# Shaping a minibinder against HemS

The target is the bacterial hemin transport protein HemS.

Target sequence: MLKVVNVLEDASEKNIPIMVFVGNRGIIQIHTGNVKKTLWHQQWFNVMDPDFNLHLDVTKIAEAWIVKKPTEDGEVTAIEVFNKEGDFIVQFFGKRKPGIPELQEWKDLVAELEK

Starting binder sequence: QEPTLELEYVVGDAKMEYYRLGDDIIIVLFRLVGDRWVLARVYLTTASKDQAILIAEAFNNTPLERKKLN

Co-folded model of the target and the binder:
């Protein structure tokens, strides 16, 4: 059971809204919202929401990290997922807006993974 | 016509410059390497300043702490 997937499943179950960042040198995509429907198909973890499809091949994950980052609004907690080349696959944050501290429910949710 | 810098935001090892050029937004990200800001990414977008700040915070790679997951 992959811990990074657990946080998404738990956030979905508890209705904790998240932000999902996917990007490289040529693209940046940001999704914000609640995750409603998740399922596994073979090595793929999938979000199958009407307005958000995410399909993560967990065999391509080399490292995943909980990362506490400083911001002007205090500490924010990211889950950062990397391939074997050290490139980002995806980053997860709790939903937030500049000027407002991170959602405590996201911070608490990620803290459960640290245990 | 030259782009107008409307916002500069620095967080950790990330610097973001937000430019307006007519109806276009140009987001420029730099990485701190040694004592120099090195150009890393340039996006031509319609993103808001708030979105650009969030992008810079995601780009920042100077954690207060890190913990590897299984």
């Amino acid at each position: 059971m992959l811990k990074v997937v657990n946080v998404l499943e738990d956030a979905s179950e508890k209705n904790i809204p998240i932000m999902v960042f996917v990007g490289n040198r040529g693209i940046i995509q940001i999704h914000t919202g609640n995750v409603k429907k998740t399922l596994w198909h073979q090595q793929w973890f999938n979000v199958m929401d009407p307005d958000f499809n995410l399909h993560l091949d967990v065999t391509k994950i080399a490292e995943a990290w909980i990362v506490k980052k400083p911001t002007e609004d205090g500490e924010v907690t990211a889950i950062e997922v990397f391939n074997k080349e050290g490139d980002f696959i995806v980053q997860f944050f709790g939903k937030r807006k500049p000027g407002i501290p991170e959602l405590q429910e996201w911070k608490d949710l990620v803290a459960e993974l640290e245990k | 016509q030259e782009p107008t810098l409307e916002l500069e935001y620095v967080v950790g090892d990330a610097k973001m410059e937000y430019y307006r050029l007519g109806d276009d937004i140009i987001i420029v990200l730099f990485r701190l390497v040694g004592d120099r800001w090195v150009l890393a990414r340039v996006y031509l977008t319609t993103a808001s300043k708030d979105q650009a700040i969030l992008i810079a915070e995601a780009f920042n790679n100077t954690p207060l702490e890190r913990k590897k997951l299984n």

All structures here are computer models, and every effect on binding is predicted from them rather than measured.

## The loops around the binder's helix

The first mutant combines A47F and P63A in two binder loops. A47 has no stable partner, while P63 rests on target V67. The modelled interface improves, and this mutant becomes the parent, the design on which further mutations are made. F47 now lies against target I28 and I30, whereas A63 only grazes target V67, K68 and P70. Covering the isoleucines with an aromatic ring is a plausible benefit, although neither mutation is tested alone.

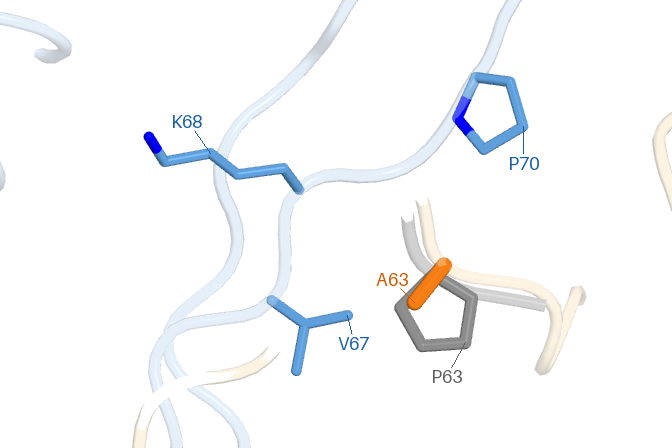
P63A beside target V67, K68 and P70, with the old side chain in gray, the new in orange and target residues in blue. These views use one predicted model apiece and draw its polar contacts as dashes; only those that persist from model to model count as bonds in the text.

## The helix and the C-terminal segment

Next come A40E in strand 4, and Q51D and E57V in the helix. A40 makes no lasting contact, Q51 brushes target I30, and E57 touches target T71 and forms a salt bridge with target R96. The set is predicted to destabilize the complex. E40 finds no partner and D51 meets target I30. V57 keeps the threonine contact but cannot pair with arginine, a likely cost.

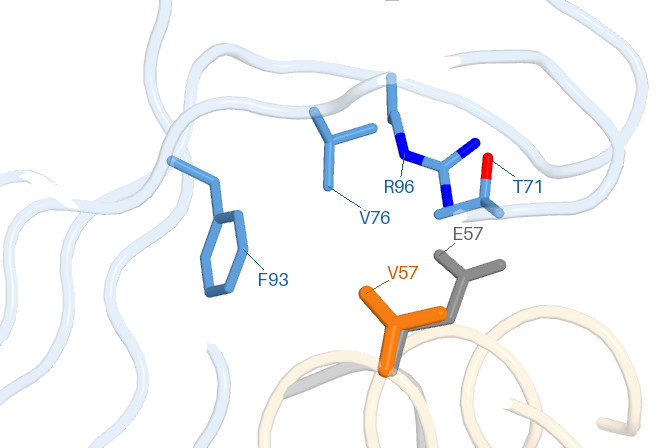
E57V among target T71, V76, F93 and R96.

D50T changes a helix residue lying on target P98, and L69F changes a tail residue against target A64 and I66. The modelled interface deteriorates. T50 keeps the proline contact, and F69 reaches further, to target K3, V4, W65 and I79. However, binder N70 loses its hydrogen bonds to the backbone of target A62 and A64, so the larger ring may displace the tail.

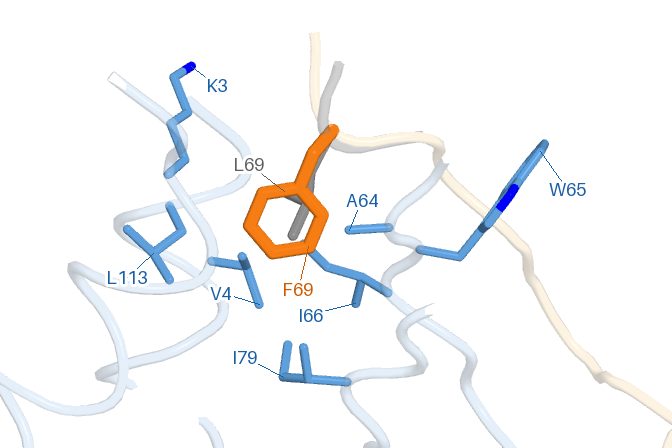
L69F with target K3, V4, A64, W65, I66 and I79.

The next mutant carries R41E, I53V and L64V. R41 in strand 4 lies against target N24 and R25, I53 in the helix against target P98, and L64 in strand 5 against target K68, P70 and E75. These mutations are predicted to destabilize the complex. Both valines keep their partners, but E41 scarcely reaches target R25, and binder Y43 loses its hydrogen bond to the target N24 backbone. Opposite charge apparently does not make up for lost packing.

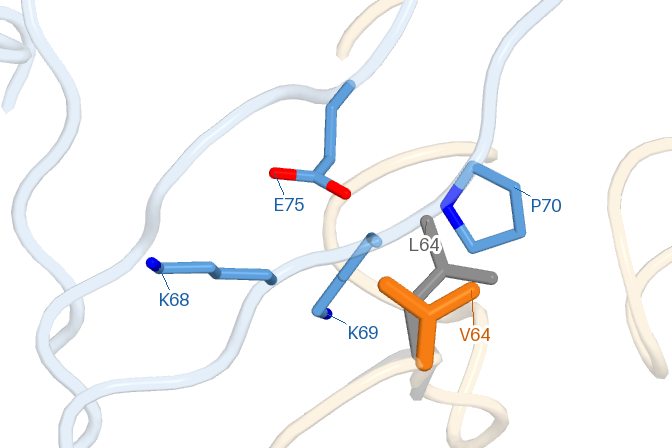
L64V beside target K68, K69, P70 and E75.

N60S, A63P and R66K span the loop after the helix and strand 5. The N60 backbone hydrogen-bonds to target K69, A63 skims target V67, K68 and P70, and R66 rests on target W65 and V67. The modelled interface deteriorates. S60 and K66 preserve their contacts, but P63 has none that persists, and binder L64 no longer packs against target K68. Proline may constrain the entry into the strand unfavorably.

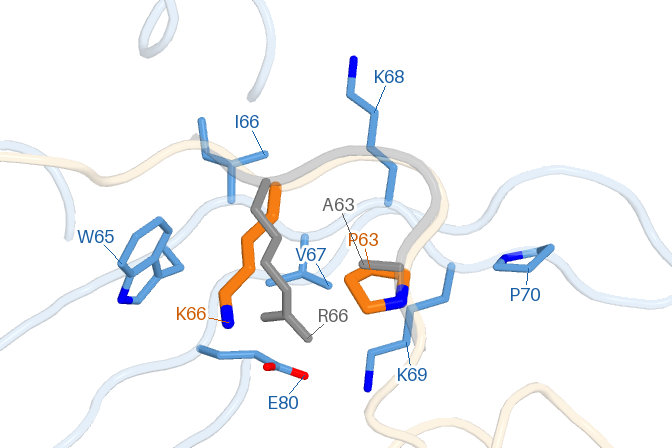
R66K and A63P along target residues W65 to P70, with target E80.

R41H is paired with A58T. R41 contacts target N24 and R25. A58, in the helix, sits against target F21 and F93 while its backbone hydrogen-bonds to target K69 and Q91. The pair is predicted to destabilize the complex strongly. H41 has no steady partner, and T58 stays on the rings but loses the bond to target Q91. A branched side chain may be too bulky for this close approach, though losing the arginine could also matter.

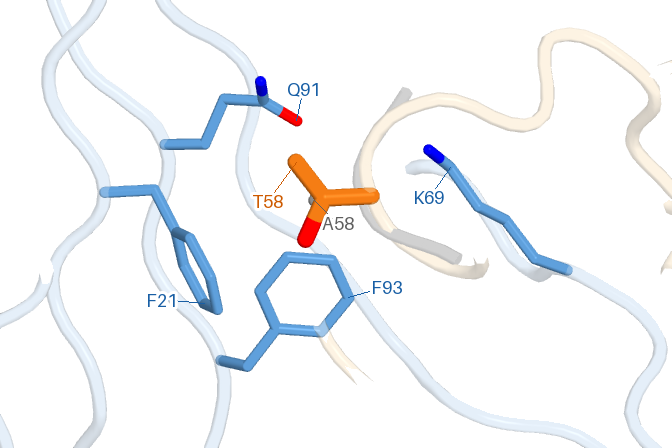
A58T with target F21, K69, Q91 and F93.

Another mutant joins A58V with L64Y and K68D. A58 faces target F21 and F93, L64 lies on target K68, P70 and E75, and binder K68 touches target W65 and forms a salt bridge with target E63. Here the modelled interface deteriorates. V58, like threonine, loses the hydrogen bond to target Q91. Y64 adds contact with target K69, while D68 gives up the salt bridge. Crowding at 58 and charge reversal at 68 are both reasonable suspects.

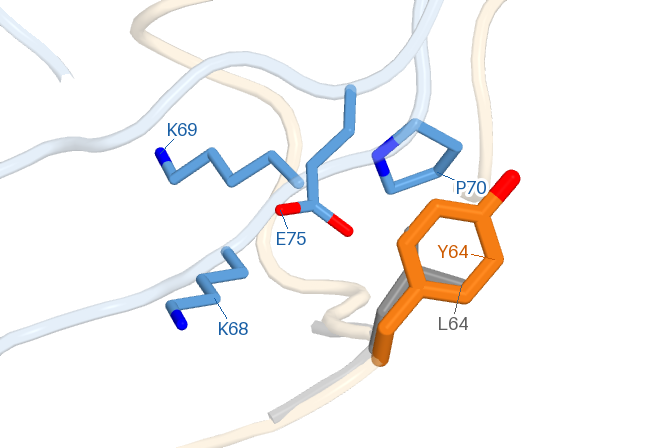
L64Y against target K68, K69, P70 and E75.

D50Y and E57W replace two helix acids with aromatics. D50 touches target P98, and E57 pairs with target R96. The modelled interface deteriorates sharply. Y50 contacts target K97 and P98, and W57 spreads across target T71, V76, R96 and P98. Yet the salt bridge is gone, and binder L54 loses target R96 and P98, suggesting that the rings displace useful packing.

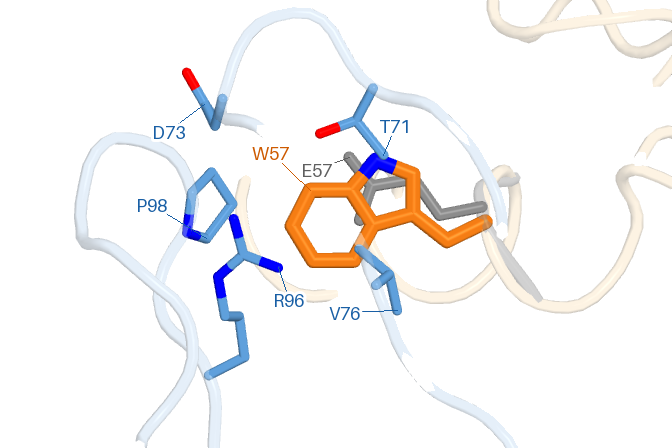
E57W among target T71, D73, V76, R96 and P98.

R41D, E57Q and L69Q alter three separate sites: R41 on target N24 and R25, E57 paired with target R96, and L69 on target A64 and I66. Together they are predicted to destabilize the complex greatly. The binder cannot be placed reliably, so no new contacts can be described. Removing a long side chain, an ion pair and a hydrophobic anchor at once may leave too little to hold it.

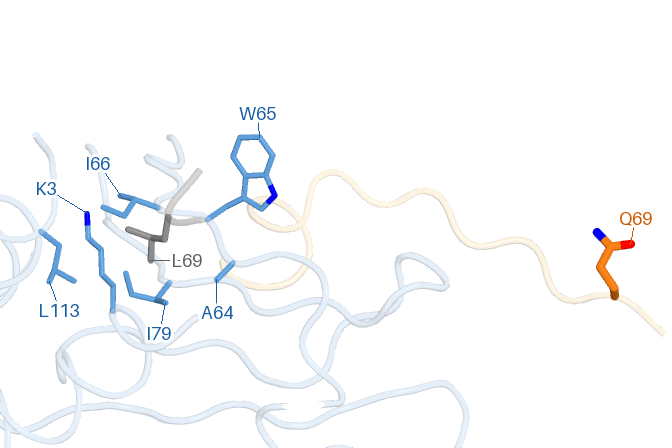
L69Q, laid onto the parent's pose, near target A64, W65, I66, I79 and L113.

## The loop between the helix and strand 5

N60L and A63W put larger hydrophobic groups in this loop. N60 bonds through its backbone to target K69, and A63 lightly touches target V67, K68 and P70. The modelled interface deteriorates. L60 keeps the bond and also leans on that lysine, while W63 settles on target V67. Elsewhere, binder Y9 loses target E72 and binder L54 loses target F21, so the added bulk may shift the binder.

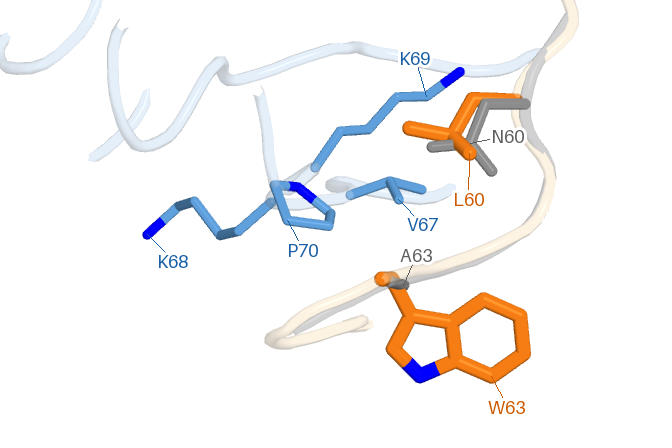
N60L and A63W beside target V67, K68, K69 and P70.

N60P comes with K67R. Both original residues make backbone hydrogen bonds, N60 to target K69 and K67 to target I66, and K67 also touches target E114. This mutant is predicted to destabilize the complex markedly. R67 keeps its contacts, but P60 loses its bond and meets target F82 and F88, and binder F47 leaves target I28 and I30. Proline probably reshapes the loop, with effects that spread along the helix.

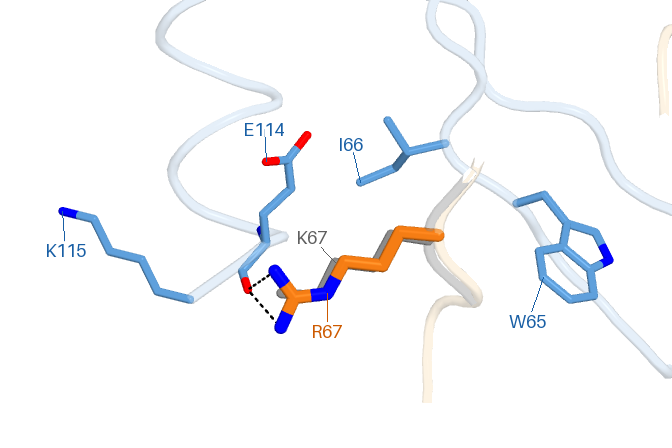
K67R with target W65, I66, E114 and K115.

Now consider V11Y, N61W and L64A. V11 in strand 1 just reaches target P70 and T71, N61 grazes target F88, and L64 covers target K68, P70 and E75. The modelled interface deteriorates severely, and no dependable binding arrangement emerges. Contacts cannot explain the result, but the rings may lack room, and alanine offers much less packing surface than leucine.

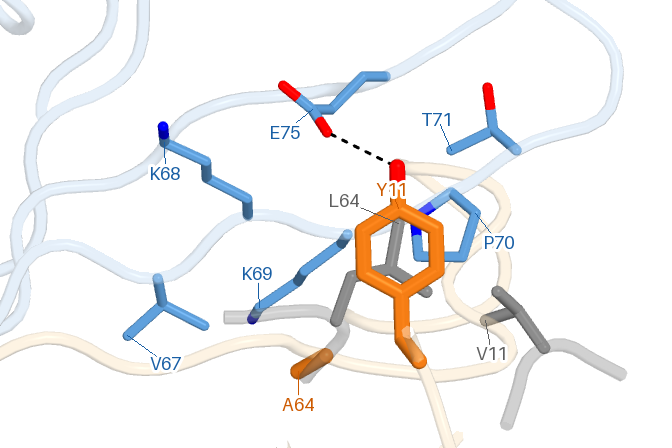
L64A and V11Y near target K68, P70, T71 and E75.

## The helix face and its flanks

D24S changes a strand 3 residue with no lasting target contact, and I55V shortens a helix residue resting on target I28 and I30. The pair is predicted to stabilize the complex strongly, and this mutant becomes the parent. S24 remains without a partner, and V55 keeps both isoleucines. Binder Y43 gains packing with target I27, and binder Q51 with target I30. Binder D50 pairs with target K97, but that bridge also appears in several destabilized mutants. Valine may let the helix settle more closely, though an indirect effect of S24 cannot be excluded.

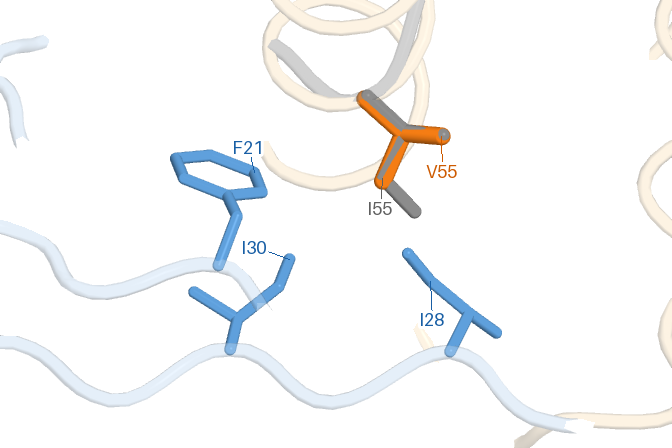
I55V beside target F21, I28 and I30.

R41K, A58S and N60D are chemically conservative. R41 touches target R25 and hydrogen-bonds to the target N24 backbone, A58 sits on target F21 and F93, and N60 bonds to target K69. The modelled interface deteriorates greatly. S58 and D60 retain their contacts, but K41 only brushes target N24, binder Y43 loses its bond there, and binder Q51 and V55 part from target I30. Lysine may be a poor substitute for arginine's flat guanidinium group, and a hydroxyl may not suit the aromatic site.

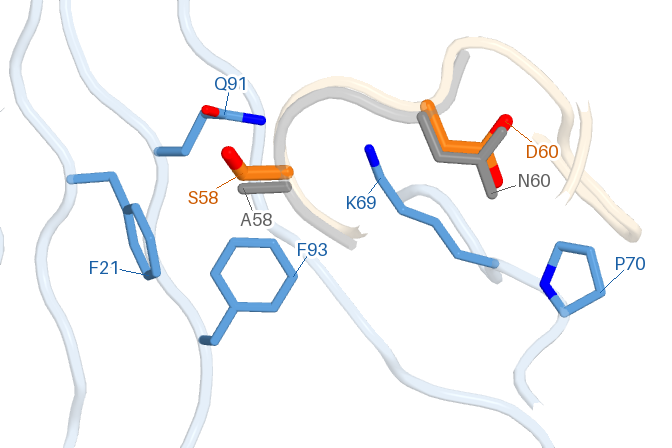
A58S and N60D with target F21, K69, P70, Q91 and F93.

F47Y adds a hydroxyl to the ring on target I28 and I30. E57K reverses a charge that pairs with target R96 but lies close to the acidic target D73. The two are predicted to destabilize the complex substantially. Y47 keeps its packing and hydrogen-bonds to the target I30 backbone. K57 forms salt bridges with target E72 and D73 but brings positive charge beside target R96. Every mutant replacing E57 fares worse, which suggests that the arginine is the more valuable partner, although none changes E57 alone.

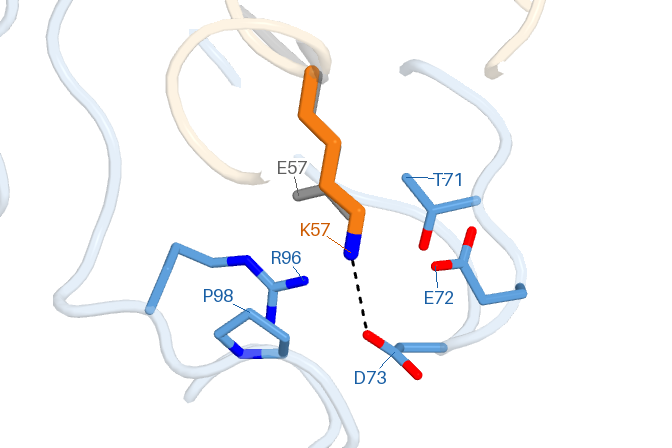
E57K among target T71, E72, D73, R96 and P98.

## Strand 5 and the approach from the helix

The following mutant combines I25S, N60S and E65W. I25 in strand 3 has no stable target partner, and N60 bonds to target K69. E65 pairs with target K68 through both backbone and charge, but lies near the like-charged target E114. The modelled interface improves, and all three mutations pass into the parent. S25 stays off the target, S60 keeps its bond, and binder W65 retains the backbone pairing while covering target I66, K68 and E114. Broader packing and relief of repulsion plausibly outweigh the lost salt bridge, though tryptophan is not tested separately. N60S also occurs in an earlier, destabilized mutant, a reminder that a group's outcome does not establish each member's effect.

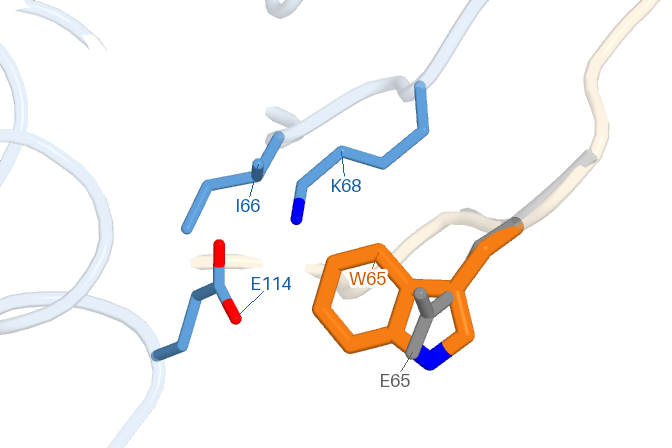
Binder mutation E65W with target I66, K68 and E114.

Q51G removes a helix side chain that rests on target I30, and N61F enlarges a loop residue that only skims target F88. These mutations are predicted to destabilize the complex severely. No trustworthy placement is found, so contacts offer no explanation. Glycine may weaken the helix, and since the mutant containing N61W also lacks a reliable pose, position 61 may have little room for a ring.

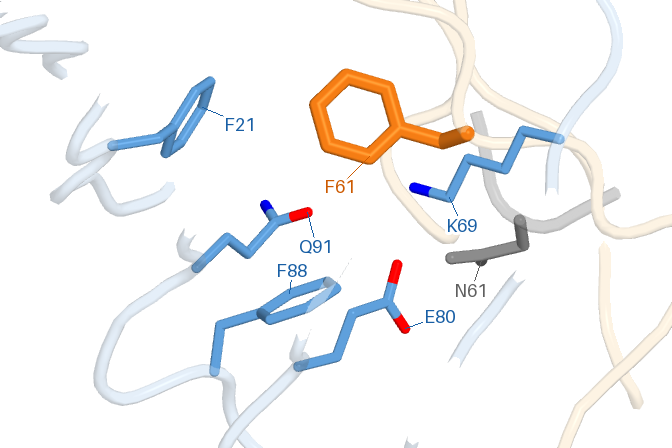
N61F near target F21, K69, E80, F88 and Q91.

## The whole interface

The best design carries D24S, I25S, A47F, I55V, N60S, P63A and E65W, and its modelled interface is greatly improved over the start.

Final binder sequence: QEPTLELEYVVGDAKMEYYRLGDSSIIVLFRLVGDRWVLARVYLTTFSKDQAILVAEAFSNTALWRKKLN

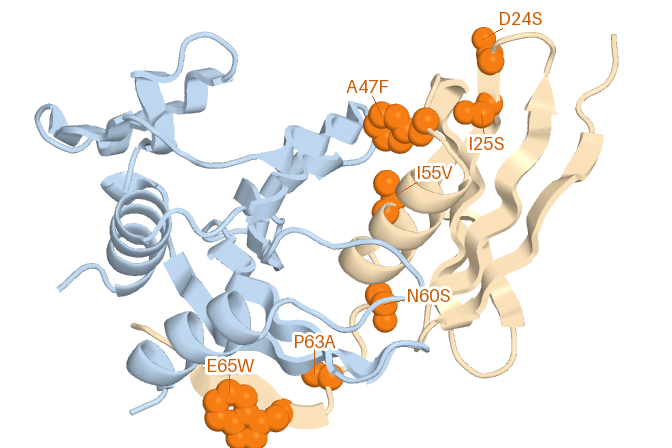
The final complex, with HemS in pale blue, the binder in pale orange and side chains that differ from the start as orange spheres.

The predictions favor hydrophobic side chains of well-matched size at the center: F47 and V55 over target I28 and I30, L54 against target M19, F21 and P98, and a small alanine at 58 against target F21 and F93. On the flanks, they favor R41 and Y43 bonding to the target N24 backbone, and glutamate at 57 paired with target R96.

Along strand 5 and the tail, they favor backbone pairing with target A64, I66 and K68. This is supported by binder leucines at 64 and 69, tryptophan at 65, and lysine at 68 facing target E63. The connecting loop does best with modest side chains at 60, 61 and 63.

Because the mutations come in groups, each preference remains an inference. With that caution, the predictions argue against replacing binder R41 or E57, enlarging A58, resizing L64 or L69, placing glycine at 51, or putting proline or bulky rings in the loop after the helix.